# Interface mutations in a minibinder against a PPC domain-containing protein

The target is a PPC domain-containing protein from Christensenella hongkongensis.

Target sequence: MKYRVFGETIALRLEKGDKIMECIKDICTRVTAVKAGTISGLGACRTATLGVYNLPGKEYIPHDYEGNLELASLTGNVSQMNGEVYLHIHAVFGDEKGNVYAGHLNEAEISATGEIFITVLDGVIDRKYSDEIGLNLMQF

Starting binder sequence: GLTRAERIKKIRREMKEARRDIKKYKKKIKKYKKKIKNTDSSEKLDEYEYLYWMYKLKYVMAKKKLRRLKRELKEALS

The two are predicted to dock like this:
Amino acid sequence: MKYRVFGETIALRLEKGDKIMECIKDICTRVTAVKAGTISGLGACRTATLGVYNLPGKEYIPHDYEGNLELASLTGNVSQMNGEVYLHIHAVFGDEKGNVYAGHLNEAEISATGEIFITVLDGVIDRKYSDEIGLNLMQF
Amino acid sequence: GLTRAERIKKIRREMKEARRDIKKYKKKIKKYKKKIKNTDSSEKLDEYEYLYWMYKLKYVMAKKKLRRLKRELKEALS
Repeated sequence: MKYRVFGETIALRLEKGDKIMECIKDICTRVTAVKAGTISGLGACRTATLGVYNLPGKEYIPHDYEGNLELASLTGNVSQMNGEVYLHIHAVFGDEKGNVYAGHLNEAEISATGEIFITVLDGVIDRKYSDEIGLNLMQF
Repeated sequence: GLTRAERIKKIRREMKEARRDIKKYKKKIKKYKKKIKNTDSSEKLDEYEYLYWMYKLKYVMAKKKLRRLKRELKEALS
């Protein structure tokens, strides 16, 4: 991947074969000690794993996709949990047949390019597991 | 919880740390800007550009933190 910093915003260009979640976590951990931020982006992928949360079962139901996938929307945030970068990202993909796939982004691999912006907030957002909901919730 | 006096003391300590960080990161930015200009190695250039951008972001974030802490101190004193 390639990147540049514009004030409080990091611009990333992901390259063919780059894994979206891995690259965002790396930039937030190694390049910039990011502890709170917003994330947006778009691109094209060969593979994606998306999940939908099942509240009664307290688990994500995963679905894997392959092919020519248009990353139409990537929206999320970065926080921290137990001193480590924590990413929460949802994505919307389209395919050549006009099908749409959306959900919690587990991972996706870039096929051509990915264009991602991370805006860093001045502070720390921590997360804590909620037994009631089964999710790691933002702590304020 | 913290008392009002304890909260004010904590904010002031964090402001002192932020001011120290701003000064440190400004020095690091200048250091790596010089190293970028003076290097003839592509491997070292990549390393120095990474550190330059990292410290530029750290500098911006430390300045923003100081502004937030100044607001928090004003509120705690009012």

All structures and outcomes here are computed rather than measured, with each effect inferred by comparing the interfaces predicted for two designs.

## The binder's second helix

The first candidate, M54->F/L57->I/K65->E, underperforms the starting design in silico. All three mutations lie in the binder's second helix. The model cannot place either design reliably on the target, so contacts offer no explanation. The starting design remains the parent, meaning the best design so far and the basis of the next candidate.

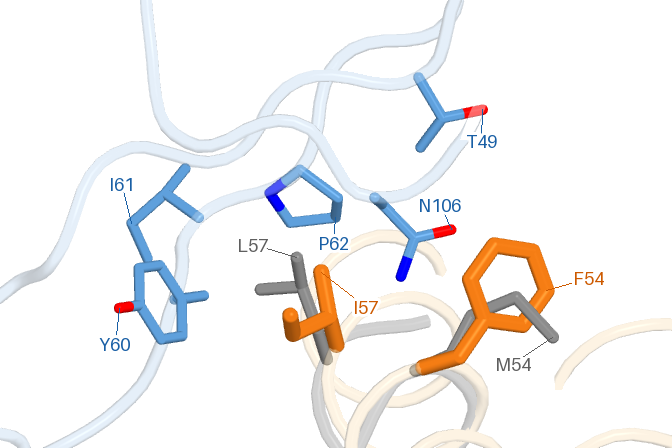
Binder mutations L57->I and M54->F, with the old binder laid onto the new pose, showing old side chains in gray, new ones in orange and target T49, Y60, I61, P62 and N106 in blue. In every panel, a dashed line is a polar contact in that particular model; the description keeps to bonds found in a majority of the models.

Y50->K/K64->D/R68->N is less likely to bind than the parent, by the model. On the same helix, it trades an aromatic ring for a positive charge, reverses a second charge and removes a third. The placement is still uncertain, and the mutations are dropped.

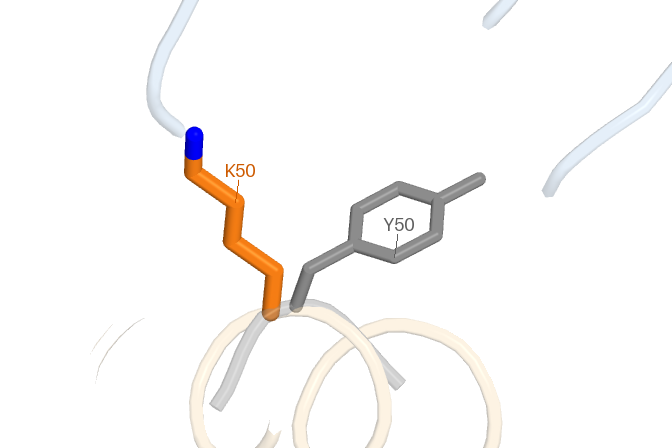
Binder mutation Y50->K, with the old binder laid onto the new pose and no target residue near enough to draw.

With W53->I/V60->H, the design also underperforms in silico. A branched aliphatic side chain replaces the bulky indole, and a polar ring replaces valine. No dependable binding mode emerges to explain the result, and the parent stays.

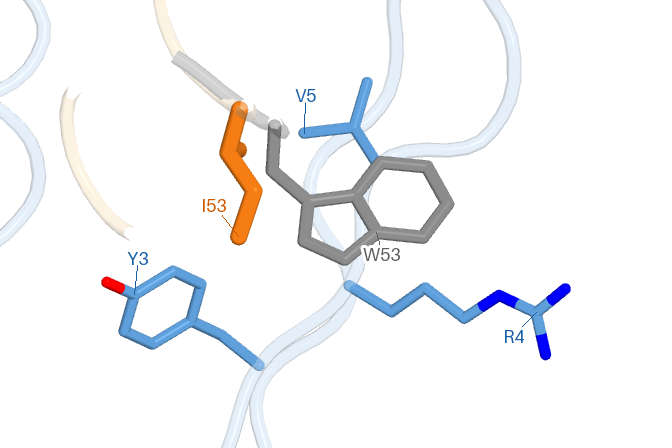
Binder mutation W53->I with target Y3, R4 and V5.

Y50->H/W53->Q outperforms the parent in silico by a wide margin and replaces it. The binder now has a well-defined position against a target strand. Binder H50 rests on target Y3 and hydrogen bonds with it, including through the backbone, and also hydrogen bonds with R30 in a target helix. Binder Q53 lies against target Y3 and R4 and bonds to the backbone of V5.

Smaller polar side chains may suit the exposed hydrogen-bonding groups here better than the original large aromatics, although neither mutation can be credited alone.

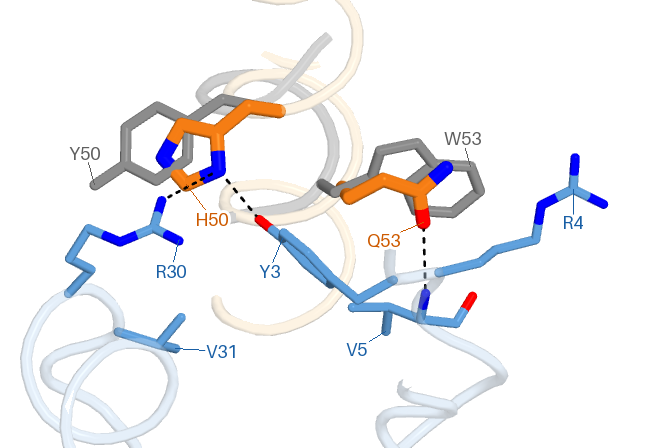
Binder mutations Y50->H and W53->Q with target Y3, R4, V5, R30 and V31.

## Around target Y3, V5 and R30 to T32

H50->D makes the design more likely to bind, by the model, and is carried forward. Like histidine, the aspartate touches target Y3 and hydrogen bonds with it, though the backbone bond is absent. The hydrogen bond to target R30 becomes a salt bridge. Pairing a carboxylate with the positively charged arginine probably accounts for the gain.

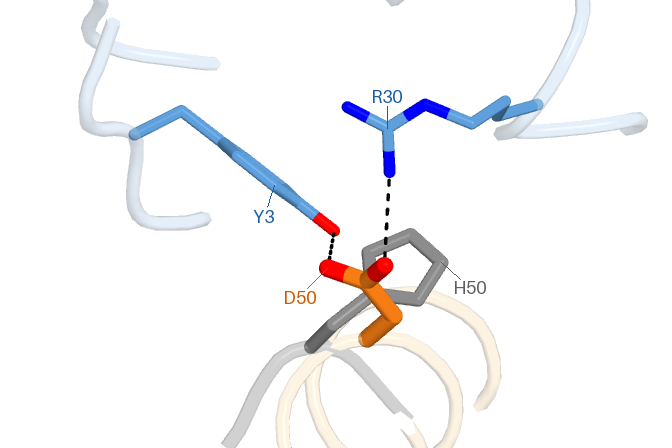
Binder mutation H50->D with target Y3 and R30.

K56->D/K58->R/R68->A falls far below the parent in silico and is discarded. In the parent, binder K56 hydrogen bonds to the backbone of target V5, binder K58 bonds to target T32, and binder R68 forms a salt bridge with target D122. The candidate has no reliable placement. Aspartate cannot donate a hydrogen bond as lysine does, and alanine cannot form a salt bridge, so either loss could contribute.

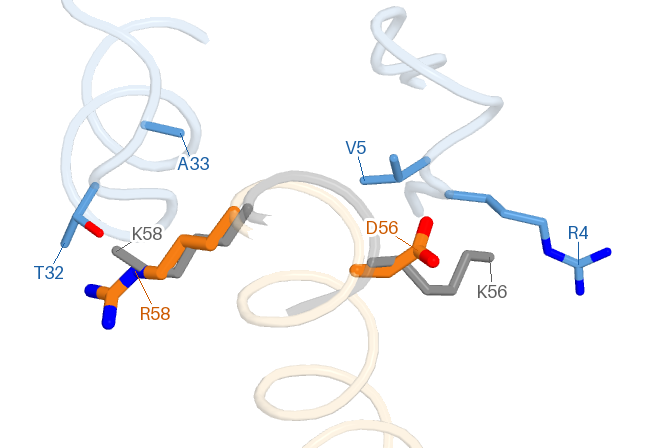
Binder mutations K58->R and K56->D, laid onto the earlier design's pose, with target R4, V5, T32 and A33.

L57->V outperforms the parent in silico and is kept. Leucine contacts target V5, E8, I10, V31, A33 and V120. With valine the binder shifts, and position 57 sits among target Y3, V5, I10, V31 and T32, a largely hydrophobic patch where strands meet a helix.

In the new arrangement, binder D46 gains a salt bridge with target K2, and binder D50 and M54 gain backbone hydrogen bonds to target Y3. Binder Q53 and K56 lose their bonds to the target V5 backbone, and binder V60 leaves target E8. The shorter side chain seems to let the whole helix settle more favorably.

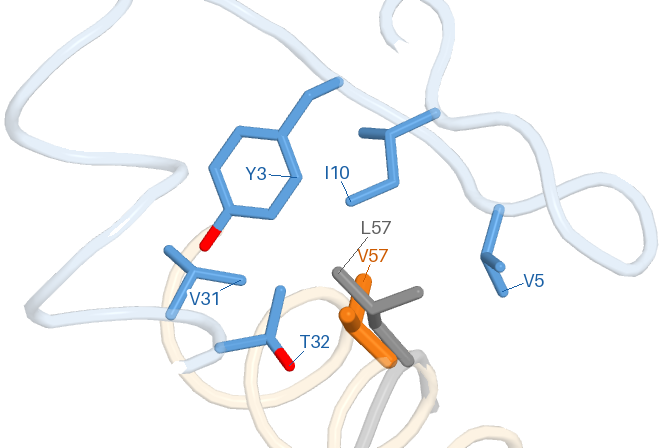
Binder mutation L57->V, with the old binder laid onto the new pose, among target Y3, V5, I10, V31 and T32.

The model rates K58->R/V60->A/K65->N as more likely to bind, and it becomes the parent. Binder R58 keeps the lysine's hydrogen bonds to the backbone of target R30 and V31, but not its packing against V31. Binder A60 touches target V5 as valine did, and position 65 has no consistent partner before or after.

Elsewhere, binder M61 gains contact with target T32, while binder M54 loses contact with target R30. A salt bridge with target D122 passes from binder R68 to K64. The benefit may come from these adjustments, but it cannot be assigned to one mutation.

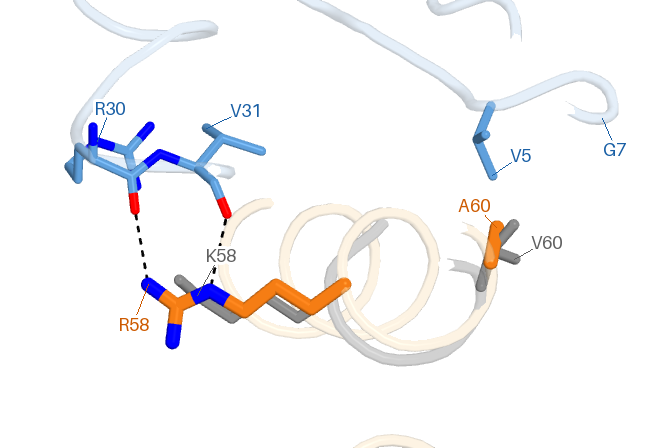
Binder mutations K58->R and V60->A with target V5, G7, R30 and V31.

## The target's N-terminal strand and the loop at G7 and E8

D50->S/A60->F/R67->A underperforms heavily in silico and is not kept. Binder S50 only grazes target Y3, without the aspartate's hydrogen bonds or its salt bridge to target R30. Binder F60 extends beyond target V5 to G7 and E8, while position 67 has no lasting contact in either design.

Binder K64 gains a salt bridge with target E8, but binder V57 loses target I10 and binder M61 loses target E8. Both the missing charge and the added bulk are plausible causes.

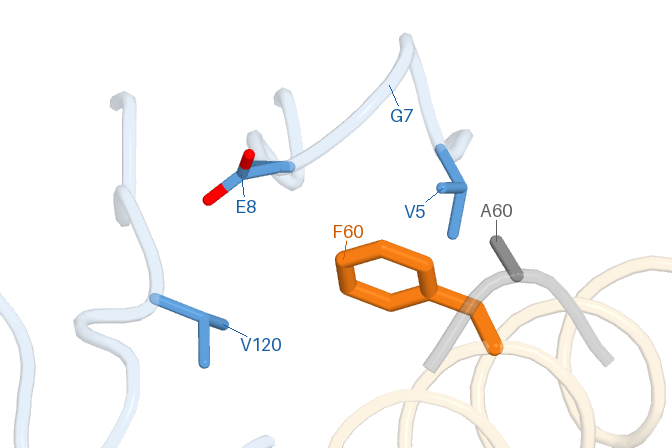
Binder mutation A60->F with target V5, G7, E8 and V120.

D46->G alone leaves the design far less likely to bind, by the model, and the parent is unchanged. Binder D46 makes only marginal contact with target K2 in the parent, yet the glycine variant cannot be placed with confidence. So slight a contact does not readily explain the result. Glycine may destabilize the helix, or a longer-range attraction to target K2 may matter.

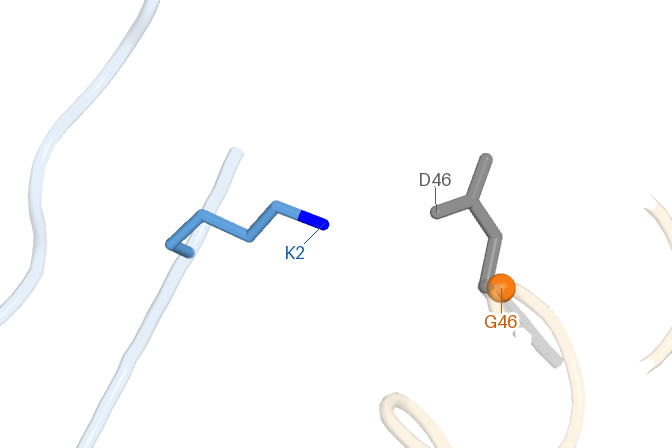
Binder mutation D46->G, laid onto the earlier design's pose, with target K2.

M61->V performs far worse than the parent in silico and is rejected. The long, flexible methionine reaches target E8, T32 and V120, whereas valine reaches only T32. Further along the helix, binder D50 gives up its packing and hydrogen bonds with target Y3 and gains a salt bridge with target K2. New contacts from binder Q53 to target R4 and from binder K64 to target E8 do not compensate. Methionine's reach appears to help hold the helix in position.

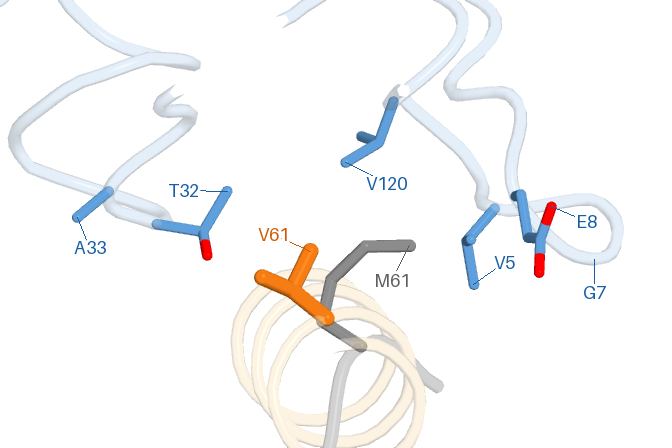
Binder mutation M61->V with target V5, G7, E8, T32, A33 and V120.

By the model, Q53->A is much less likely to bind, so glutamine stays. In the parent it lies against target Y3, and with alanine the binding mode becomes uncertain. A methyl group is probably too short to cover the tyrosine. Size alone is unlikely to be enough, since the earlier designs with tryptophan or isoleucine here also lack a reliable placement.

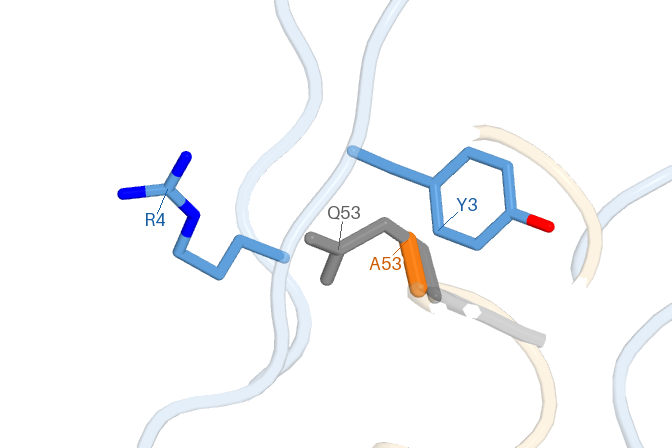
Binder mutation Q53->A, laid onto the earlier design's pose, with target Y3 and R4.

## From target Y3 and R30 across to V120 and D122

D50->Y/M54->V/K64->I greatly underperforms the parent in silico and is set aside. Binder Y50 retains only a hydrogen bond to target R30, losing the salt bridge and the contacts with target Y3. Binder V54 just brushes target Y3 and V31, where methionine packed against V31. Binder I64 still touches target E8, but lacks the lysine's packing and backbone hydrogen bond at target V120 and its salt bridge with target D122.

Binder R71 gains a bond to the target D122 backbone, while binder V57 and M61 lose target I10 and E8, respectively. The damage spans the interface and cannot be traced to one site.

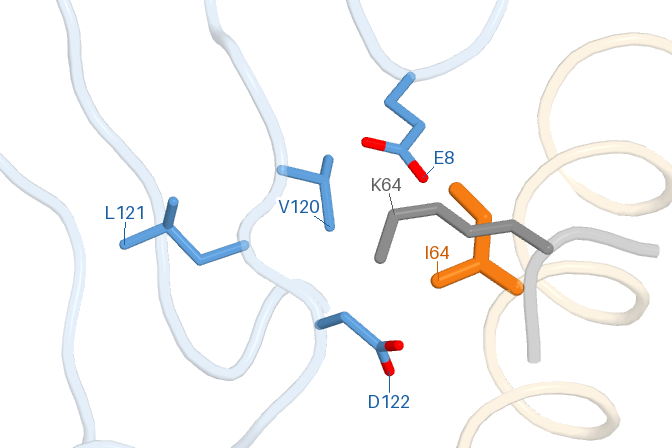
Binder mutation K64->I with target E8, V120, L121 and D122.

A60->L sharply lowers the modelled likelihood of binding and is not retained. Alanine sits against target V5, whereas leucine contacts target E8. Binder Q53 gains packing on target R4 and a bond to the V5 backbone. As with M61->V, binder D50 pairs with target K2 and loses its hold on target Y3. This single mutation suggests that bulk at position 60 displaces the helix, which fits the losses of the candidates carrying histidine or phenylalanine there.

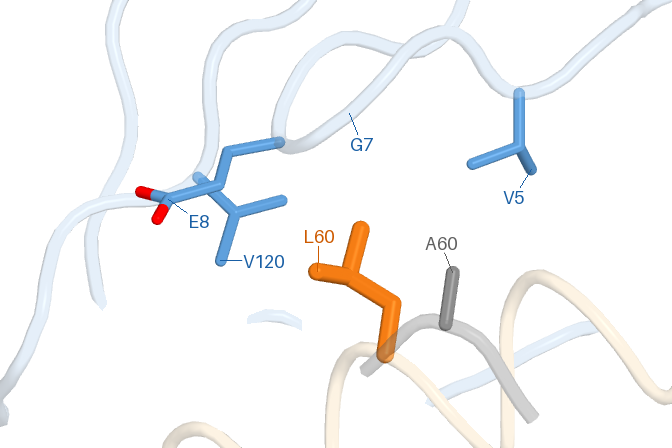
Binder mutation A60->L with target V5, G7, E8 and V120.

D46->S/R58->K underperforms in silico, and the parent stands. Binder S46 lacks even the aspartate's faint contact with target K2. Binder K58 preserves the hydrogen bonds to the backbone of target R30 and V31 and adds packing on V31. The local changes are modest, but binder D50 again loses its packing and hydrogen bonds with target Y3. That may explain the decline, though either mutation could be responsible.

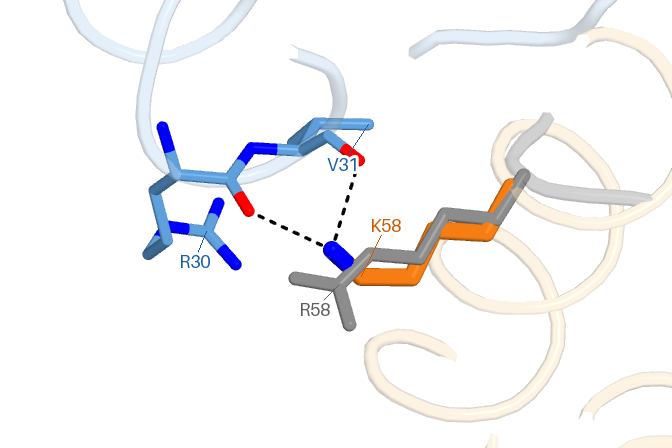
Binder mutation R58->K with target R30 and V31.

D50->N/V57->T/R67->D is far less likely to bind than the parent, by the model, and is dropped. Its position on the target is uncertain. Asparagine removes the charge that pairs with target R30, and threonine puts a hydroxyl where valine meets target Y3, V5, I10, V31 and T32. Both roughly preserve shape, which suggests that chemistry matters at these sites. The charge reversal at binder position 67 could also contribute, although R67 has no stable target contact.

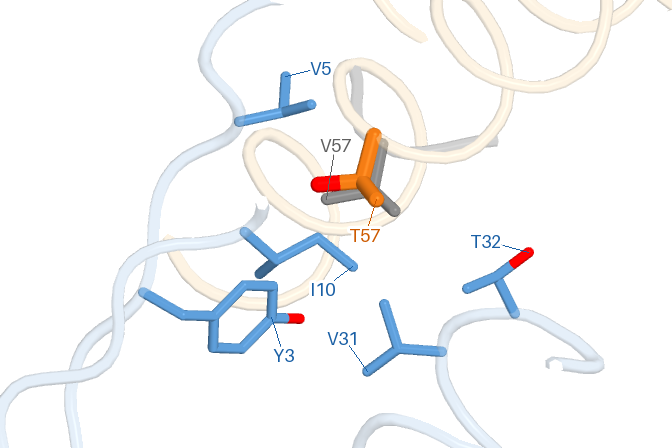
Binder mutation V57->T, laid onto the earlier design's pose, with target Y3, V5, I10, V31 and T32.

Q53->H/V57->L/R58->K trails the parent by a large margin in silico and is not adopted. It replaces the glutamine lying on target Y3 with a ring and restores the starting residues at binder positions 57 and 58. The predicted complex is too uncertain for its contacts to be interpreted. The result agrees with the earlier preference for valine over leucine, but does not isolate it.

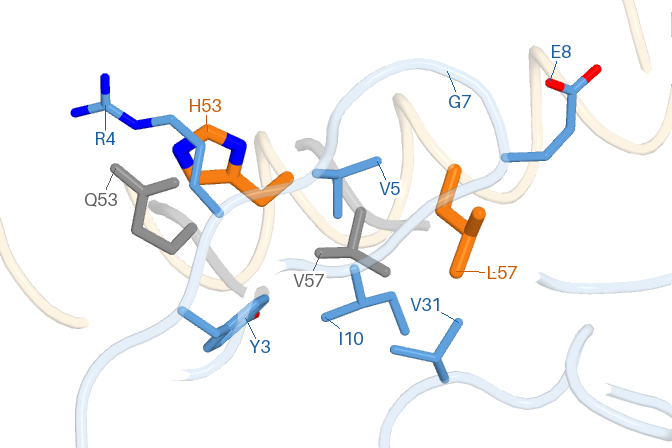
Binder mutations V57->L and Q53->H with target Y3, R4, V5, G7, E8, I10 and V31.

D50->S/K64->H/R71->N strongly underperforms in silico, leaving the parent in place. Binder S50 again scarcely reaches target Y3 and cannot form the salt bridge with target R30. Binder H64 touches target E8 but loses V120 and D122, and binder N71 loses the arginine's salt bridge with target D122. Binder Q53 also comes away from target Y3. Removing charge pairs at both ends of the interface is a likely reason for the drop.

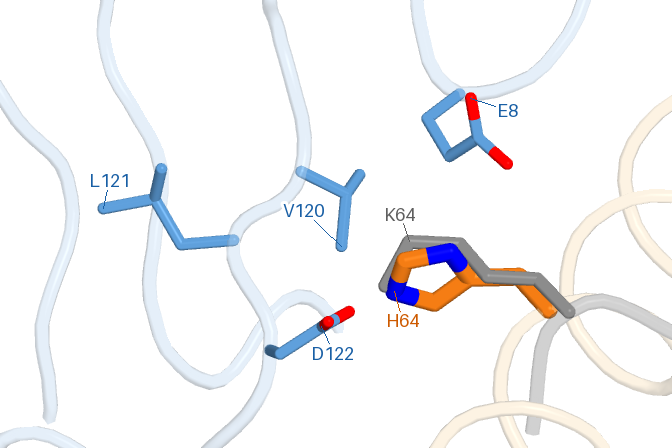
Binder mutation K64->H with target E8, V120, L121 and D122.

## The interface as a whole

The best design carries Y50->D/W53->Q/L57->V/K58->R/V60->A/K65->N. It far outperforms the starting design in silico, and its interface, formed by the second helix, is predicted with confidence.

Final binder sequence: GLTRAERIKKIRREMKEARRDIKKYKKKIKKYKKKIKNTDSSEKLDEYEDLYQMYKVRYAMAKKNLRRLKRELKEALS

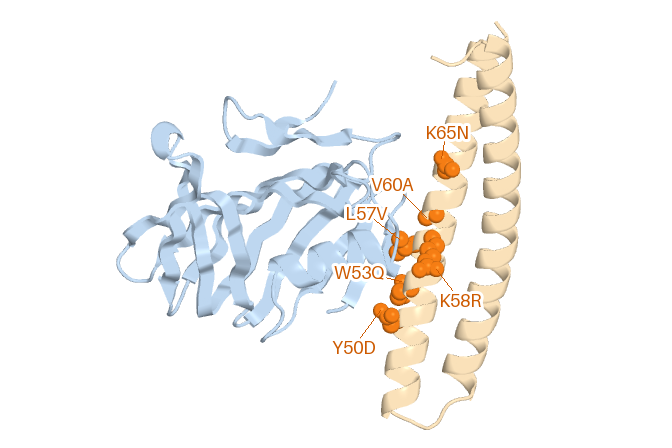
The whole final complex, with the target in pale blue, the binder in pale orange and the side chains that differ from the start as orange spheres.

The predictions favor a helix with a closely fitted nonpolar center and complementary charges at each end. At one end, they favor aspartate at binder position 50, pairing with target R30 and hydrogen bonding to target Y3, with binder Q53 lying against the same tyrosine. At the other, long basic side chains meet target D122. Binder K64 and R71 form salt bridges with it and binder R68 rests against it, although these three are changed only alongside other mutations.

In the center, the model prefers valine at binder position 57 for the patch around target V5, I10 and V31, a small alanine at 60 against target V5, and a long methionine at 61 reaching target E8, T32 and V120. Binder M54 covers target V31, and binder R58 donates hydrogen bonds to the backbone of target R30 and V31, though neither is tested alone.

Single mutations argue against glycine at binder position 46, alanine at 53, leucine at 57 or 60, and valine at 61. Combined mutations suggest also avoiding a polar residue at 57 and the loss of the charges facing target R30 and D122. Several weaker candidates gain new contacts while loosening those with target Y3, so the predictions favor preserving that fit over adding contacts elsewhere.